The target was large ribosomal subunit protein uL22 from Spirochaetota, or possibly one domain of it.

Target sequence: MPQIRKARKNREEMKMEARAESKFIIVSPKKVWRVTRELRGLTYKNAMEFLREITPKPARIMEKILKSAFFNAIQKDSNLTEDDVVIKTVFVTKGPNYKRMRPRAQGRADIIKKRTSHINVVLGKREEI

Starting minibinder: SDEELIELAEDFVEDNGMTPEEFQEMKNDSAYDIMGKQVGPLLESYGITFEEYTEAIEDYLNQ

All structures and binding changes described here were predicted computationally, and none was observed in an experiment.

The first candidate put Ser30→Val and Met35→Leu into the starting binder, the initial template, and predicted affinity fell. Ser30 had hydrogen-bonded to target Arg19, whereas valine could only rest against Arg19 and Val122. Leu35 sat closer to target Phe91, while binder Ala31 lost that contact. The missing hydrogen bond may have outweighed the new packing.

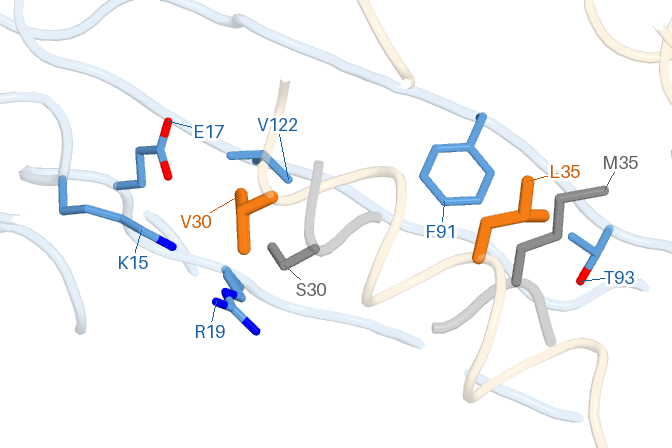
Ser30→Val and Met35→Leu near target Arg19, Phe91 and Val122, with old side chains gray, new ones orange and target residues blue. Here and below, any dashes link polar atoms that lie close in one sampled model; the description keeps to bonds found in a majority of the models.

With Gly17→Ser and Lys37→Glu, recognition of the target was expected to deteriorate. No reliable complex emerged. Loop residue Gly17 had only grazed target Trp33 and Arg40, and Lys37 had no lasting contact, so the contacts offered no explanation.

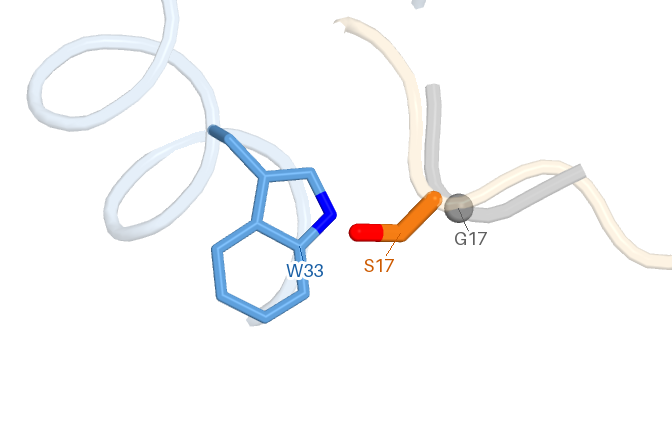
Gly17→Ser beside target Trp33.

The Glu14→Ala, Asp15→Glu, Gln38→Leu variant was predicted to bind far worse, with no dependable placement. Glu14 had brushed target Trp33, and Asp15 had leaned on Pro29. Gln38, in the binder's third helix, had hydrogen-bonded to target Glu21, Thr93 and Asn120. Leucine's side chain cannot make such bonds, a likely part of the loss.

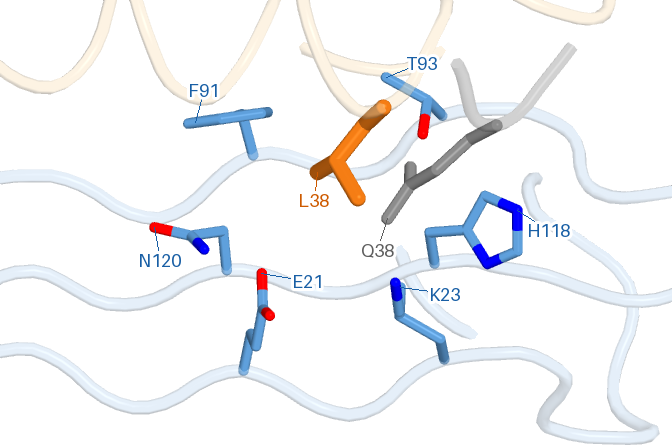
Gln38→Leu among target Glu21, Thr93, His118 and Asn120.

Modelled affinity after Phe12→Tyr and Gly17→Ala dropped sharply, and the binding mode became uncertain. Phe12 had lain at the edge of target Val92 and Thr93. Its added hydroxyl may have fitted poorly, or the loop may have needed glycine's backbone freedom.

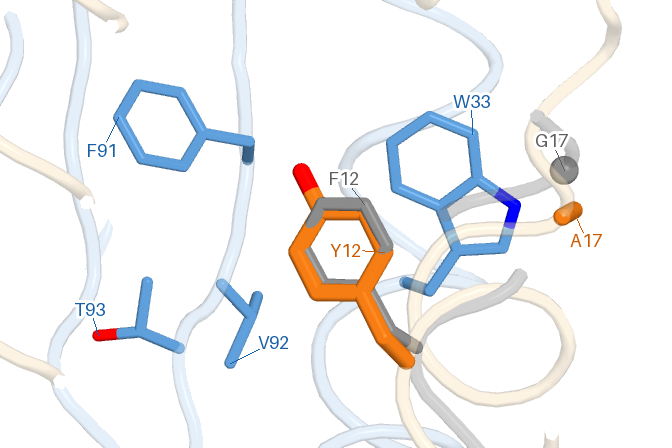
Phe12→Tyr and Gly17→Ala near target Trp33, Phe91, Val92 and Thr93.

Were Asp11→Trp and Gln38→His made, the model indicated, recognition would deteriorate greatly. It found no convincing pose. Tryptophan could not keep Asp11's salt bridge to target Lys94, and a histidine ring probably could not reach all the partners of the glutamine amide.

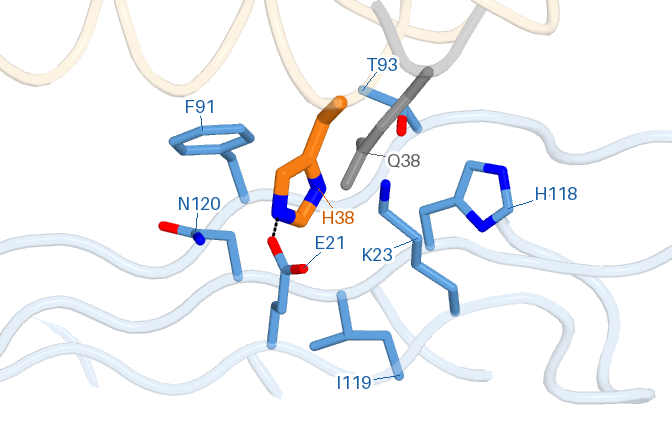
Gln38→His with target Glu21, Thr93, His118 and Asn120.

The Asp29→Thr, Gly40→Ala variant was computed to bind better and became the template. Asp29, in a binder loop, had formed a salt bridge with target Arg19 but also sat near the like-charged Glu17. Neutral threonine removed both interactions, and binder Ser30 gained a backbone hydrogen bond to Glu17. Relief of repulsion plausibly helped. Ala40, like the glycine, made no steady contact, though it may have stabilized the third helix.

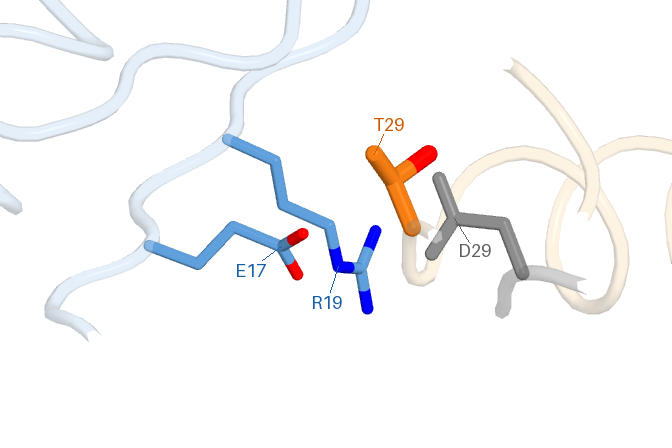
Asp29→Thr beside target Glu17 and Arg19.

Predicted affinity after Met18→Trp and Ala31→Gly rose greatly, and both mutations were carried forward. Met18 had not engaged the target consistently, but the tryptophan lay against target Arg40 and Phe91, a setting suited to a broad aromatic ring. Gly31 largely gave up alanine's contact with Phe91, and binder Ile34 lost its own. Binder Asp11, Phe12 and Met26 gained packing against target Lys94, Phe91 and Thr89, respectively. Tryptophan seemed the likelier contributor, although it was not tested alone.

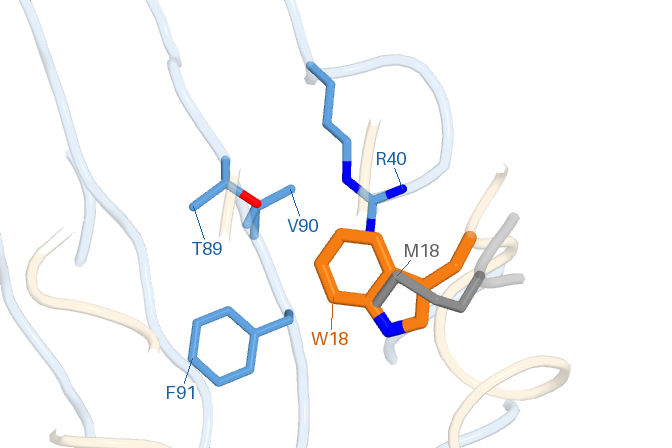
Met18→Trp with target Arg40, Thr89, Val90 and Phe91.

Given Asn16→Phe and Trp18→Phe, recognition was expected to deteriorate severely, and the binder could not be placed reliably. Asn16, in the first helix, had rested on target Phe91 and hydrogen-bonded to the backbone of Val92, while its own backbone bonded to Arg40. Phenylalanine lacked the amide for the Val92 bond, and at position 18 it offered less surface than tryptophan.

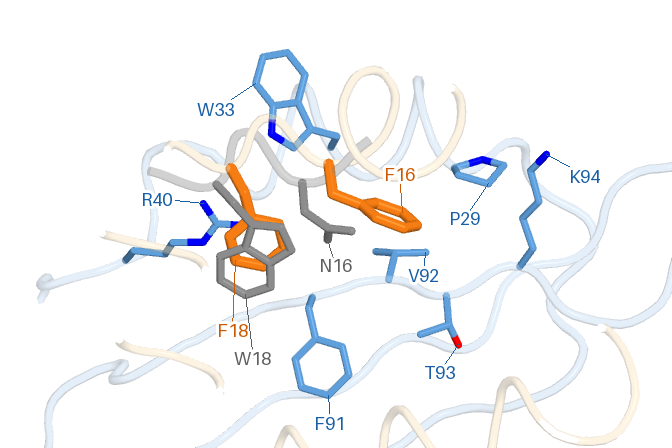
Asn16→Phe and Trp18→Phe near target Arg40, Phe91 and Val92.

The Thr29→Asp, Met35→Lys variant bound far worse in the model, without a trustworthy pose. In the template, Thr29 touched target Val122 and Met35 touched Phe91. The mutations probably returned an acid to the vicinity of target Glu17 and pushed a charge into a greasy contact.

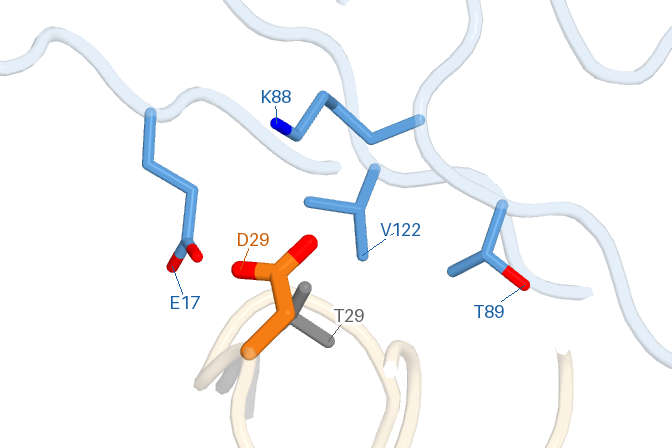
Thr29→Asp, overlaid on the template's pose, near target Glu17 and Val122.

Computed affinity after Met26→Tyr, Thr29→Asp and Gln38→Ser was greatly reduced, and no clear binding mode remained. Flexible Met26, in the second helix, had fitted against target Thr89 and Phe91, where a rigid ring might not. The acid was also back at binder position 29, and serine was probably too short to replace Gln38.

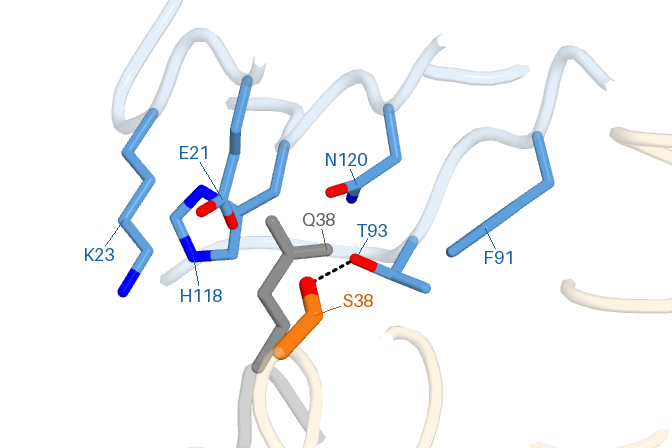
Gln38→Ser among target Glu21, Thr93, His118 and Asn120.

With Asn16→Asp and Met35→Val, recognition was predicted to suffer badly. The complex was again ill-defined. Aspartate has asparagine's shape but lacks its side-chain hydrogen-bond donor, which may have cost the bond to target Val92. The shorter, branched valine may also have fallen short of target Phe91.

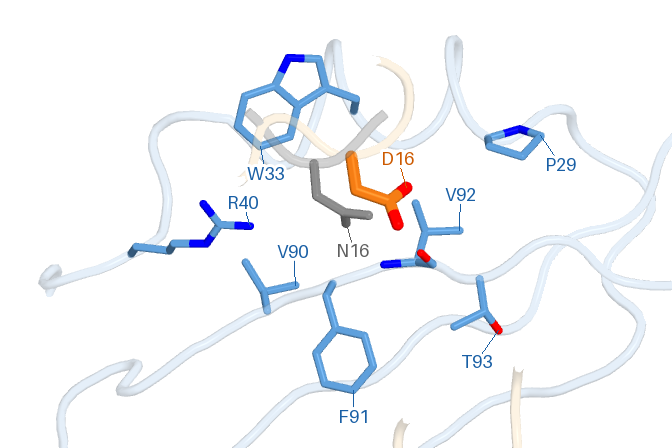
Asn16→Asp, overlaid on the template's pose, beside target Arg40, Phe91 and Val92.

The Glu14→Arg, Ser30→Asn, Gln38→Ser variant was predicted to bind much worse. Arg14 merely skimmed target Trp33, as the glutamate had. Asn30 kept a hydrogen bond to target Glu17 but lost the backbone bond to it and the bond to Arg19. Ser38 held target Thr93 while losing Glu21, His118 and Asn120, which supported the idea that this position needed glutamine's reach.

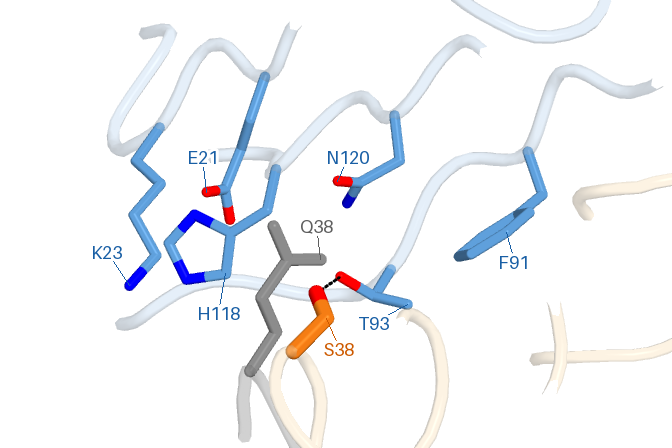
Gln38→Ser facing target Glu21, Thr93, His118 and Asn120.

Predicted affinity after Glu22→Ser, Ile34→Val and Leu42→Glu improved, and this candidate became the template. Ser22 gave up a salt bridge with target Arg40, and the smaller Val34 still rested on Arg19. Leu42 had only lain against target Lys94, whereas glutamate paired with its charge. That salt bridge may have driven the gain, but the three mutations were not separated.

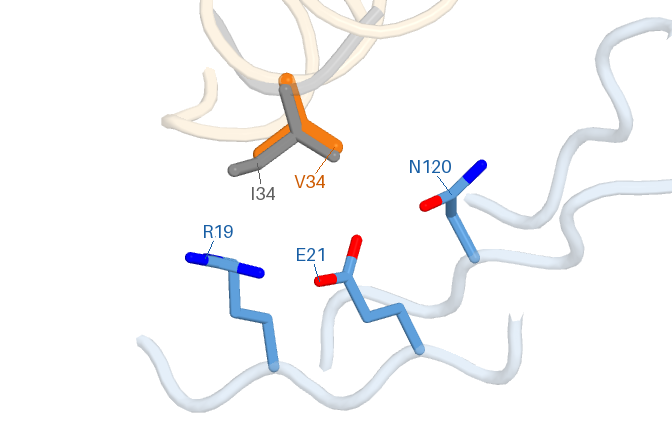
Ile34→Val near target Arg19, Glu21 and Asn120.

Were Gly17→Asn, Met26→Glu and Met35→Ser introduced, recognition was expected to deteriorate steeply. No credible pose was found. Both methionines had covered target Phe91, with Met26 also reaching Thr89, and polar replacements probably suited that surface poorly. The loop also lost its glycine.

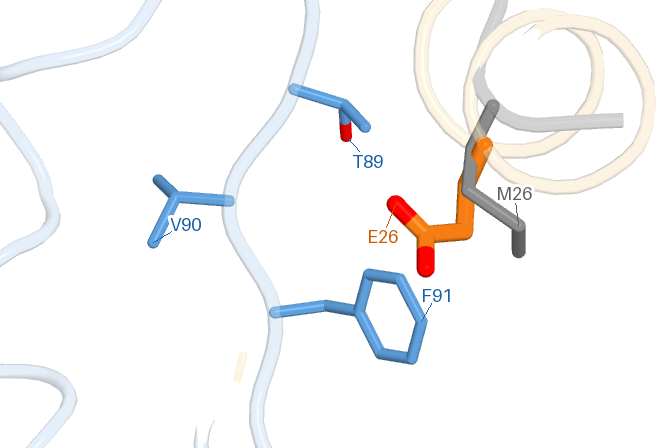
Met26→Glu, overlaid on the template's pose, against target Thr89, Val90 and Phe91.

The Asn16→Ile, Gly17→Thr variant was modelled as a far weaker binder, with its position unresolved. Isoleucine could not make Asn16's side-chain bond to target Val92, and two β-branched residues may have strained the backbone where the first helix ended.

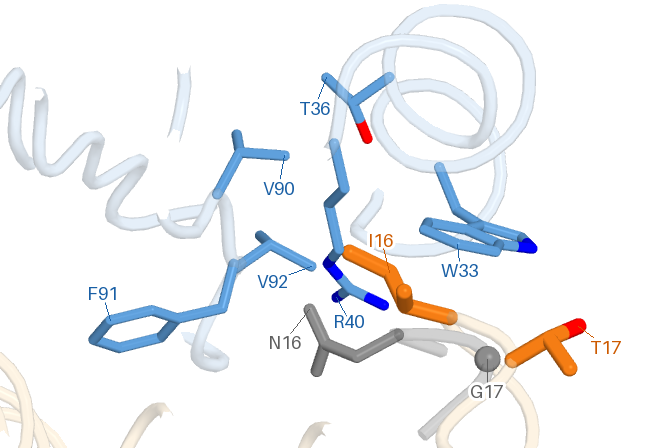
Asn16→Ile and Gly17→Thr, overlaid on the template's pose, near target Trp33, Arg40 and Val92.

Computed affinity after Ser30→Asn and Met35→Trp was reduced. Asn30 kept the backbone hydrogen bond to target Glu17, but mere packing replaced the serine's side-chain bond. Trp35 touched target Phe91 as methionine had, so its bulk brought no new partner.

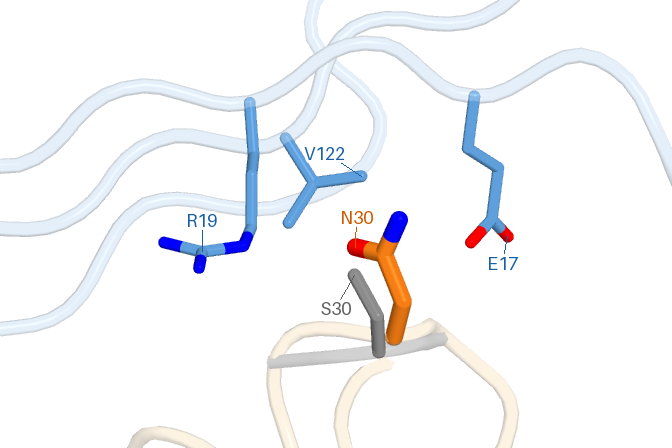
Ser30→Asn with target Glu17, Arg19 and Val122.

The best design carried Met18→Trp, Glu22→Ser, Asp29→Thr, Ala31→Gly, Ile34→Val, Gly40→Ala and Leu42→Glu. It had a confidently modelled interface and was predicted to bind far better than the starting binder.

Final sequence: SDEELIELAEDFVEDNGWTPESFQEMKNTSGYDVMGKQVAPELESYGITFEEYTEAIEDYLNQ

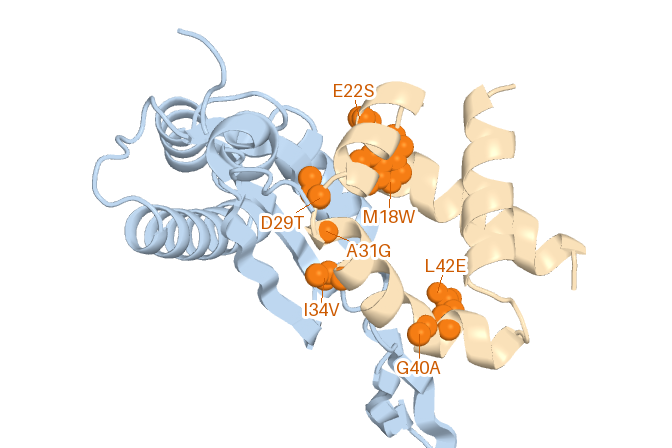
The final complex, with the target pale blue, the binder pale orange and side chains that differ from the start shown as orange spheres.

Overall, the predictions favored a binder that surrounded target Phe91 with hydrophobic side chains: tryptophan at binder position 18, which also met target Arg40, and methionines at 26 and 35. They favored amides at two polar anchors, Asn16 for the backbone of target Val92 and Gln38 for target Glu21, Thr93 and Asn120. Near target Glu17 they preferred a neutral Thr29 and a small, hydrogen-bonding Ser30, and opposite target Lys94 an acidic Glu42. Binder Asp15, Val34 and Val39 added packing against target Pro29, Arg19 and Thr93, respectively.

The predictions argued against replacing either amide or the loop's Gly17, returning an acid to position 29, or putting polar or charged groups in place of the methionines. Because every candidate combined mutations, each single-position preference remained an inference.